Client: The target is an FeS cluster biogenesis domain-containing protein from Actinomycetota, possibly a single domain of it.

Target sequence: MLTLTPSAVEAVDALLHSPAVPDDAGLRIATAGESQLSVEIVPEPAPGDQVIEDGGARVFVDPEAAPMLDDVQLEARAQGDQIAFGLRPRFGGNGSGG

Starting minibinder: SEDFDFDDWNKKMENADIEDIVLKDGSTLRIHDFVDNDGIPIKIIYKRAKGSSYGQDPIIVVLPKDFADLPPDTYVWFAFTLPKQ

In silico complex, binder last:
């Protein structure tokens, strides 16, 4: 399952509290194809989405995207009016050796 | 890497190979291709249409193959700009 660092929680919270964003909105991560993810603010989760809530952050993960995000961590950085999200493998190098 | 430099990123996005594709419904895809400071190929696709969702264009991020198996210091970054009030 996708995990959020404290920096990601704070950053998602900031996005969701932007003007015009509804109170129950979340950042939705969905598949956009092989090795492709779409990221979008949506007013509610889609049927079957995983719902990740932490503090003021809500992240919705499309079931089709969930396997791509297994053992992946979301981090964030902020400067002024910009937020950068970073995806990284949590553990990496899972024993397959080559 | 875990280090992210906003000025460097913004410069790379501005200087990237940029391609605009106009879809049949009148929306556009703006594709940015570049290589980050760690040598990671970055492809960021913004979909721009009238009535963009909540002041943010949807972003499509391309991950390296088998991303979850890569070293844990491998980062794929993407960025949002908060809308003005």
């Amino acid at each position: 399952m996708l995990t959020l660092t404290p920096s990601a929680v704070e950053a998602v919270d900031a996005l969701l509290h932007s003007p015009a964003v509804p109170d129950d909105a979340g950042l939705r991560i969905a598949t956009a194809g092989e090795s492709q993810l779409s990221v979008e603010i949506v007013p509610e989760p889609a049927p079957g989405d995983q719902v990740i809530e932490d503090g003021g952050a809500r992240v919705f993960v499309d079931p089709e995207a969930a396997p791509m995000l297994d053992d992946v961590q979301l981090e964030a950085r902020a400067q002024g009016d910009q937020i950068a999200f970073g995806l990284r493998p949590r553990f990496g190098g899972n024993g397959s050796g080559g | 890497s875990e280090d992210f430099d906003f000025d460097d990123w913004n410069k790379k996005m501005e200087n990237a190979d940029i391609e605009d594709i106009v879809l049949k419904d009148g929306s556009t895809l703006r594709i940015h291709d570049f290589v980050d400071n760690d040598g990671i190929p970055i492809k960021i696709i913004y979909k721009r249409a009238k009535g963009s969702s909540y002041g943010q264009d949807p972003i499509i991020v391309v991950l390296p193959k088998d991303f979850a198996d890569l070293p844990p210091d491998t980062y794929v970054w993407f960025a949002f700009t908060l809308p003005k009030q």

Consultant: Every structure and effect discussed here comes from computational prediction, with no experimental measurement of binding.

Client: What does the first step, I59V/V61I/V62A/L70M in the binder, do?

Consultant: It is expected to hurt, so the start remains the current lead. Binder positions 59 and 61 keep their backbone hydrogen bonds to target V39 and L37, and I61 adds side-chain contact with L37. But the smaller A62 only grazes target Q36, where valine rested against it, which may be part of the cost.

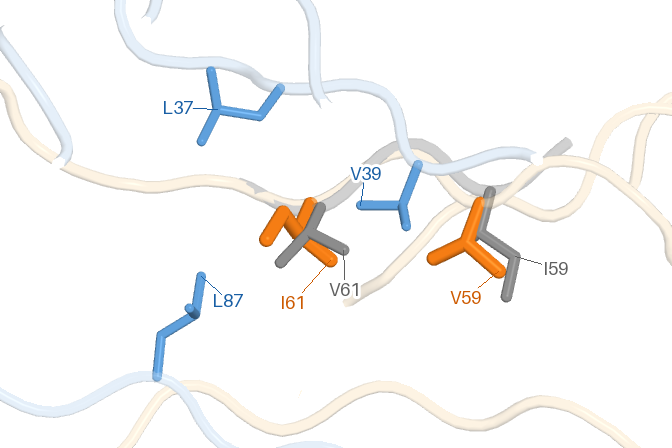
V61I and I59V near target L37, V39 and L87, with old side chains gray, new ones orange and target residues blue. Dashes in these pictures mark polar contacts in a single prediction; a bond that most other predictions lack is treated as absent in the text.

Client: And A68L/V76Q/A79G/L82K?

Consultant: Predicted affinity decreases sharply, and the binder shifts position. L68 reaches target M68 and V72, but G79 nearly loses target A84, and K82 gives up leucine's contact with target L15. A charged side chain probably suits that greasy spot poorly.

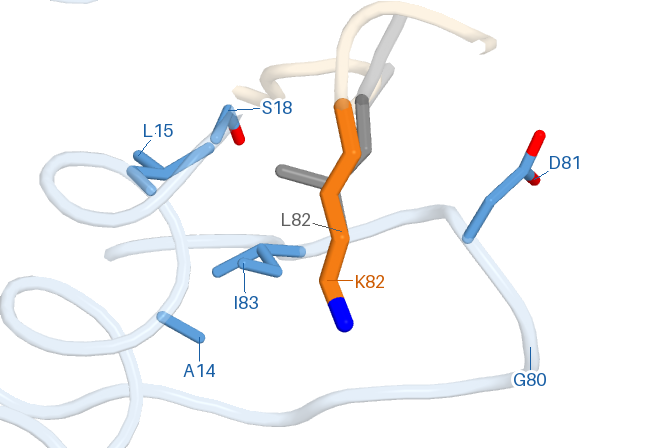
L82K beside target L15, D81 and I83.

Client: How about S53H/L82F?

Consultant: The pair is predicted to be tolerated, with no gain, and is not kept. H53 has no stable partner. F82 preserves leucine's contacts with target L15, D81 and I83 and adds S18, which binder P83 loses. The site seems to accept another large hydrophobic residue.

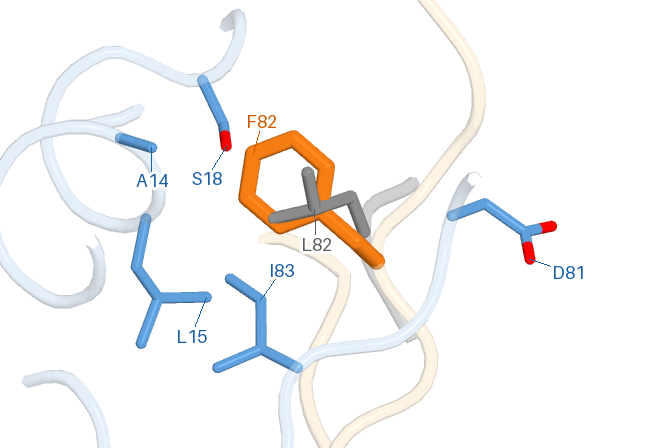
L82F among target L15, S18, D81 and I83.

Client: What happens with I59A/F67W/P72A/F78L?

Consultant: The predicted effect is strongly negative. L78 keeps its backbone bond but loses phenylalanine's packing against target V39, F85 and L87. W67 lets go of target R88, and A72 of target F91 and G92. With so much surface lost, the blame cannot be assigned to one change.

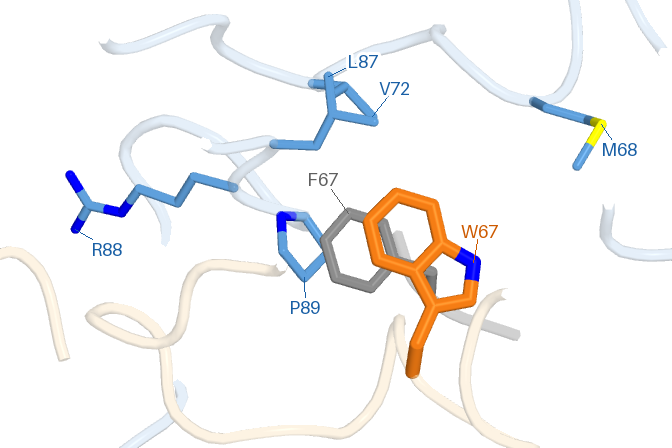
F67W near target V72, L87, R88 and P89.

Client: And L70V/F78M?

Consultant: That ranks far lower. V70 gains contact with target P89, and M78 touches the same residues as phenylalanine, while binder Y54 loses target V21, P22 and I41. The local contacts do not explain the drop, though a flexible methionine may fill the hydrophobic site less well than a rigid ring.

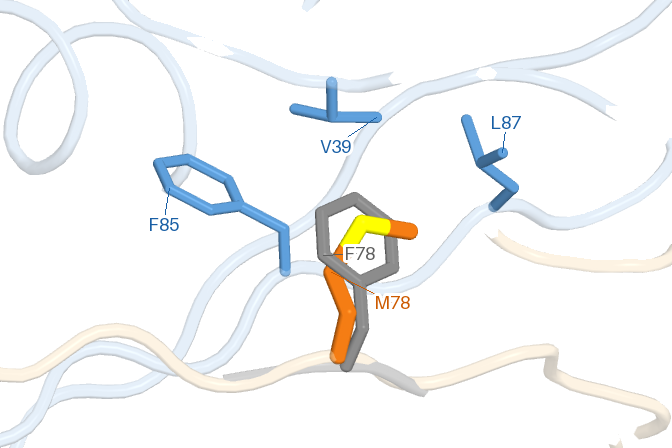
F78M against target V39, F85 and L87.

Client: What about E2Q/F67M/Y75Q/V76S?

Consultant: It is predicted to be very damaging, and the binding pose moves. M67 holds none of phenylalanine's contacts with target V72, L87, R88 and P89. Q75 loses tyrosine's hydrogen bond and packing with target E75, and Q2 loses the backbone bond to target R77. Removing both rings plausibly loosens this end of the interface.

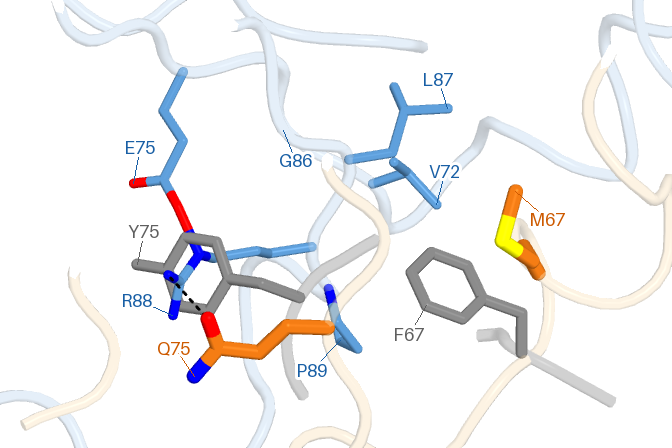
Y75Q and F67M near target V72, E75, R88 and P89.

Client: Where does L63V/L82A land?

Consultant: It ranks lower than the current lead. V63 keeps its backbone bond to target S35 and its contact with L37, even adding target M68. A82 is the likelier culprit, since its methyl group no longer reaches target L15 or I83.

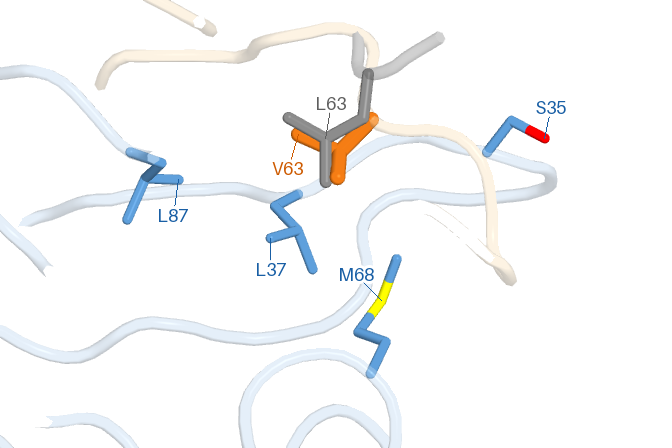
L63V beside target S35, L37 and M68.

Client: And V76I/W77H?

Consultant: Predicted affinity falls steeply, leaving no reliable binding arrangement to inspect. In the current lead, V76 forms a backbone bond with target L87, and W77 lies across target R77, A84, F85 and G86. A smaller, more polar histidine may cover that strand poorly, but the isoleucine could also contribute.

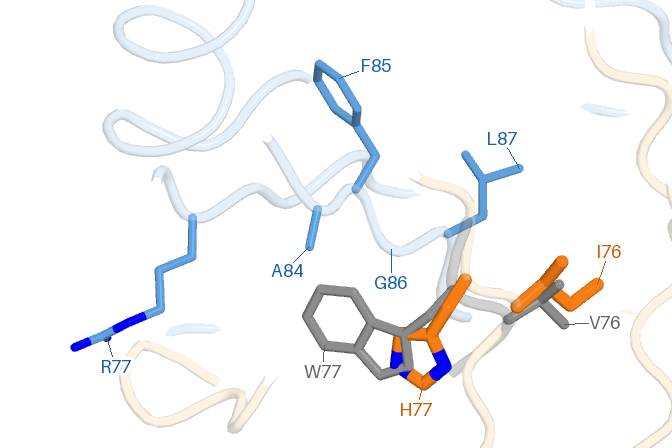
W77H and V76I along target R77 and A84 to L87.

Client: What does V61K/P72E do?

Consultant: It is expected to hurt badly, and the binder's placement becomes uncertain. Lysine would bring a charge next to hydrophobic target L37, where V61 pairs backbones. Glutamate would replace a rigid proline that lies against target F91 and G92. Either could be responsible.

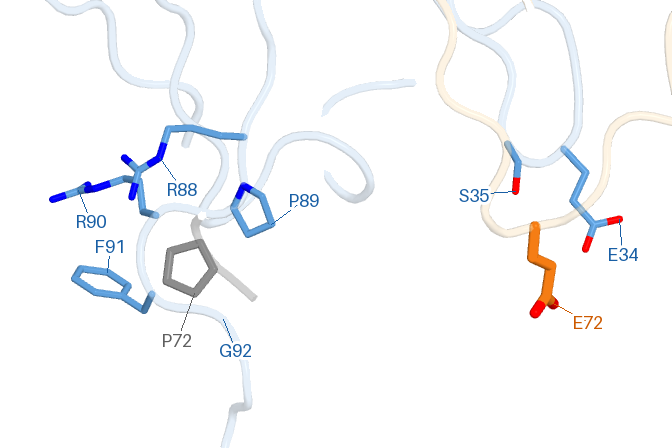
P72E near target R88, F91 and G92, with the variant laid onto the earlier design's pose.

Client: And F6E/F67L?

Consultant: The predicted effect is heavily negative, again without a trustworthy pose. Binder F6 normally covers target R77, A78, Q79, Q82 and A84, while F67 sits by target V72 and L87. Losing these broad aromatic surfaces probably removes support at both ends of the interface.

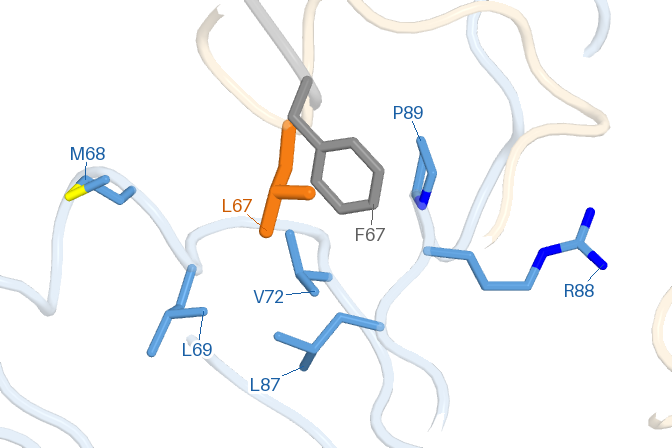
F67L near target V72, L87, R88 and P89.

Client: How does Y54F/I60M fare?

Consultant: It ranks about level, so the start stays the current lead. M60 touches target A32 and S38 just as isoleucine does. F54 retains target V21 and I41 but drops P22, V42 and P43, which suggests those contacts and the tyrosine hydroxyl matter little.

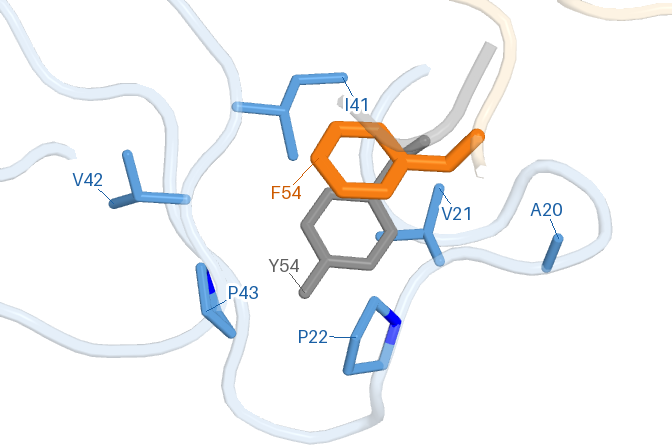
Y54F near target V21, P22 and I41 to P43.

Client: What about D57T/P58K/V61L/A79M?

Consultant: This is expected to help, and it becomes the current lead. L61 adds hydrophobic contact with target L37, and M79 extends from target A84 to Q82. K58 lies against target S38 and E40, while T57 removes a negative charge near E40, both plausibly suiting that acidic residue. Binder F78 and F80 also gain target L74 and L27, respectively, although Y54 loses contacts. No single change can take the credit, especially as I61 also reached target L37 in a design that ranked lower.

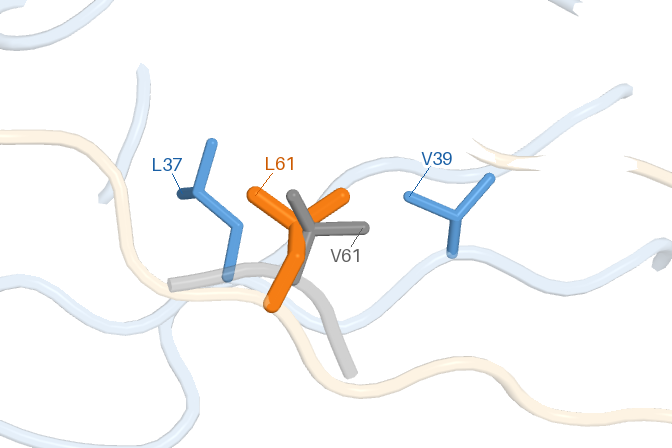
V61L beside target L37 and V39.

Client: From there, what does F4E/F6W/K58E/M79Y do?

Consultant: Predicted affinity decreases. E4 loses target A84, and W6 loses target A78 and Q82. E58 hydrogen-bonds to target S38 but puts a negative charge close to target E40, a likely repulsion. Y79 keeps methionine's partners, and new salt bridges from binder D3 and D5 to target R77 and R88 do not rescue the design.

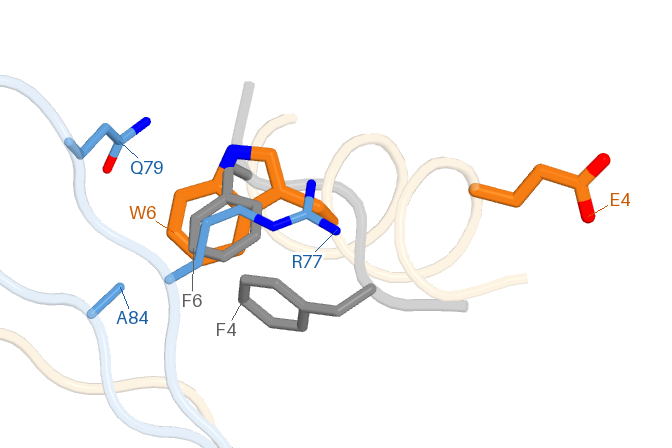
F6W and F4E near target R77, Q79 and A84, with the old binder laid onto the new pose.

Client: And D69N/Y75W?

Consultant: The predicted effect is negative. Binder position 69 has no steady partner before or after. W75 still covers target E75, G86 and R88 but loses the hydrogen bond to E75, so tyrosine's hydroxyl may offer something that a larger ring cannot replace.

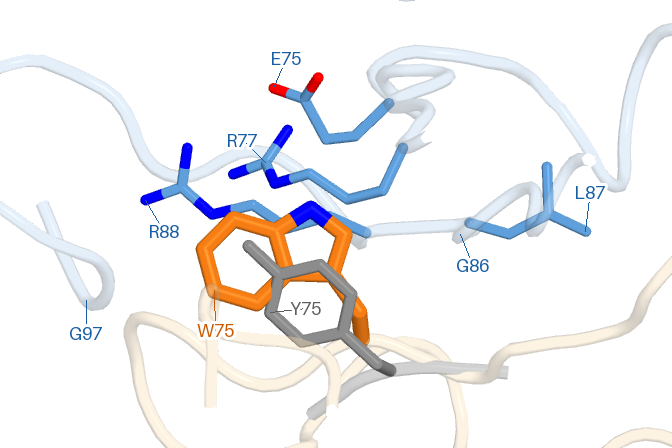
Y75W near target E75, G86 and R88.

Client: How about E2D/K58R/A68R/M79I?

Consultant: That ranks lower, despite extra hydrogen bonds: R58 bonds to target S38, and R68 to the backbone of target P67, M68 and D70. D2 and I79 keep the existing contacts. Binder F78 loses target L74, but the contacts offer no clear explanation.

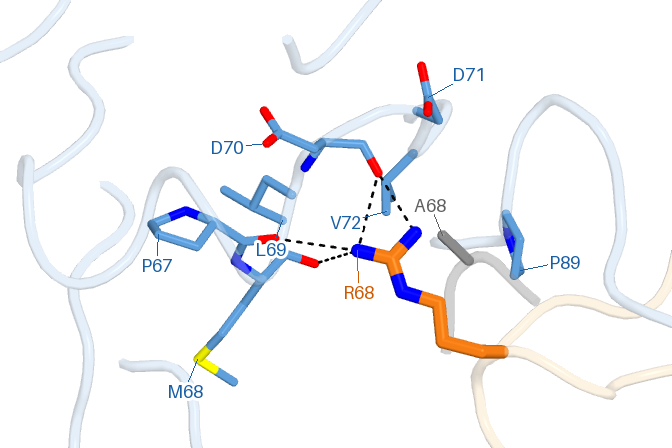
A68R beside target P67, M68 and D70.

Client: What happens with I60L/T74S/Y75Q/L82A?

Consultant: It is predicted to be severely damaging. Q75 keeps only target R88, and A82 again gives up target L15 and I83. L60 trades target A32 and S38 for Q36, while S74 settles against target P89. The changes at 75 and 82 also appeared in earlier lower-ranked designs, making them the main suspects.

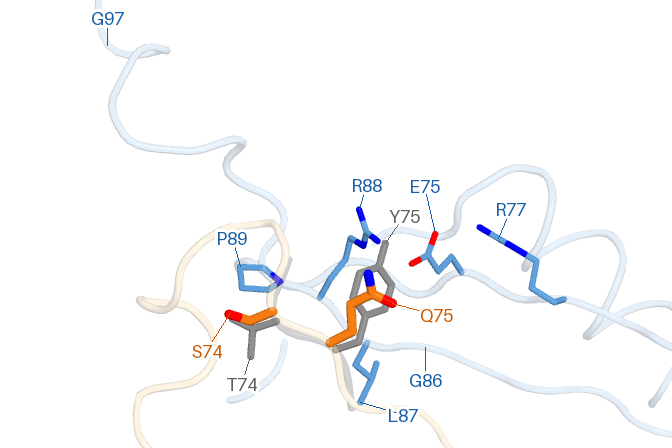
Y75Q and T74S near target E75, R88 and P89.

Client: And F67Y/T81K?

Consultant: The pair is expected to hurt. Y67 keeps target P89 but loses V72, L87 and R88, perhaps because a hydroxyl fits badly in a largely hydrophobic site. K81 only brushes target D81 and forms no salt bridge with it.

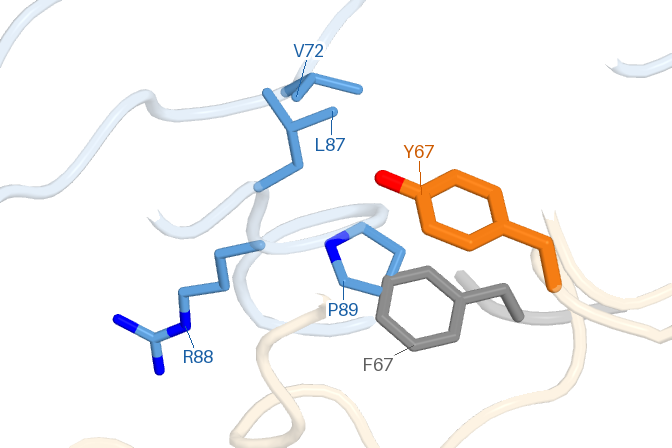
F67Y near target V72, L87, R88 and P89, with the old binder laid onto the new pose.

Client: What about L63M/Y75Q?

Consultant: It ranks much lower, with no dependable pose. In the current lead, L63 nestles against target L37 and M68, and Y75 bonds to target E75. Every design carrying Y75Q drops sharply, which points toward the lost tyrosine, although that change never appears alone.

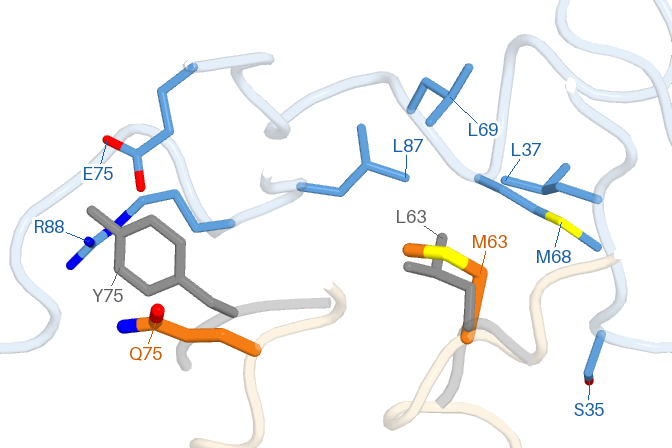
L63M and Y75Q near target L37, M68, E75 and R88.

Client: And P41K/V62T?

Consultant: It is predicted to be advantageous and becomes the current lead. V62 only skimmed target S35 and Q36, whereas T62 rests against Q36 and hydrogen-bonds to it. Threonine keeps valine's strand-friendly branched shape while adding a hydroxyl, which probably suits this polar neighbor. K41 makes no lasting target contact, though an indirect effect remains possible.

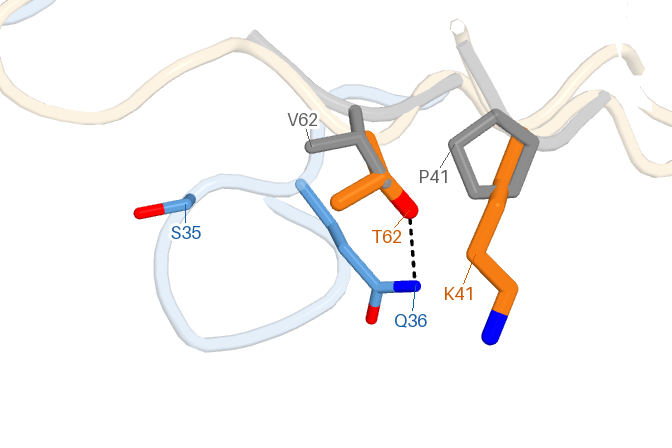
V62T and P41K, shown with target S35 and Q36.

Client: Which design is best overall?

Consultant: That last one, which carries P41K/D57T/P58K/V61L/V62T/A79M. It ranks far higher than the start, and its interface is confidently predicted.

Final sequence: SEDFDFDDWNKKMENADIEDIVLKDGSTLRIHDFVDNDGIKIKIIYKRAKGSSYGQTKIILTLPKDFADLPPDTYVWFMFTLPKQ

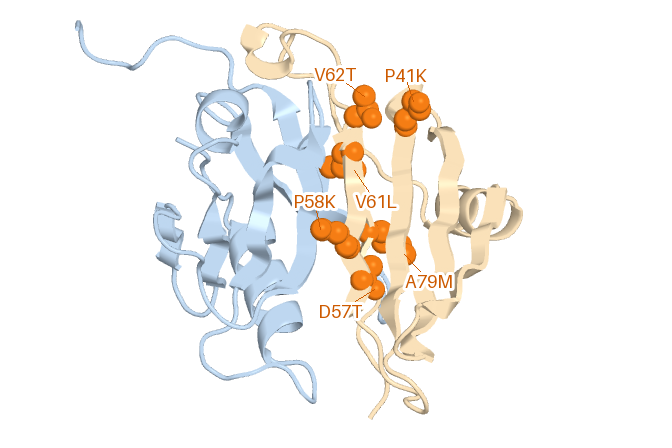
The whole final complex, with the target pale blue, the binder pale orange and side chains that differ from the start as orange spheres.

Client: So what does this target want from a binder?

Consultant: The predictions favor backbone pairing along two target strands: binder 59, 61 and 63 with target V39, L37 and S35, and binder 76, 78, 80 and 82 with target L87, F85, I83 and D81.

Around that framework they favor hydrophobic side chains. Binder F78 and F80 meet target V39 and F85, F67 meets V72 and L87, and leucines at 61 and 63 sit by target L37. Position 82 suits leucine or phenylalanine against target L15 and I83. Binder F6 and W77 cover the surface around target R77 and A84, with M79 alongside.

The favored polar residues match their neighbors: Y75 bonds to target E75, T62 bonds to target Q36, and K58 sits beside target E40.

Since changes come in groups, individual preferences are inferences. Still, the predictions argue against replacing the aromatics at 6, 67, 75, 77 and 78, shrinking 82, putting lysine at 61 or 82, or placing an acid next to target E40. Extra hydrogen bonds and salt bridges alone do not guarantee higher predicted affinity.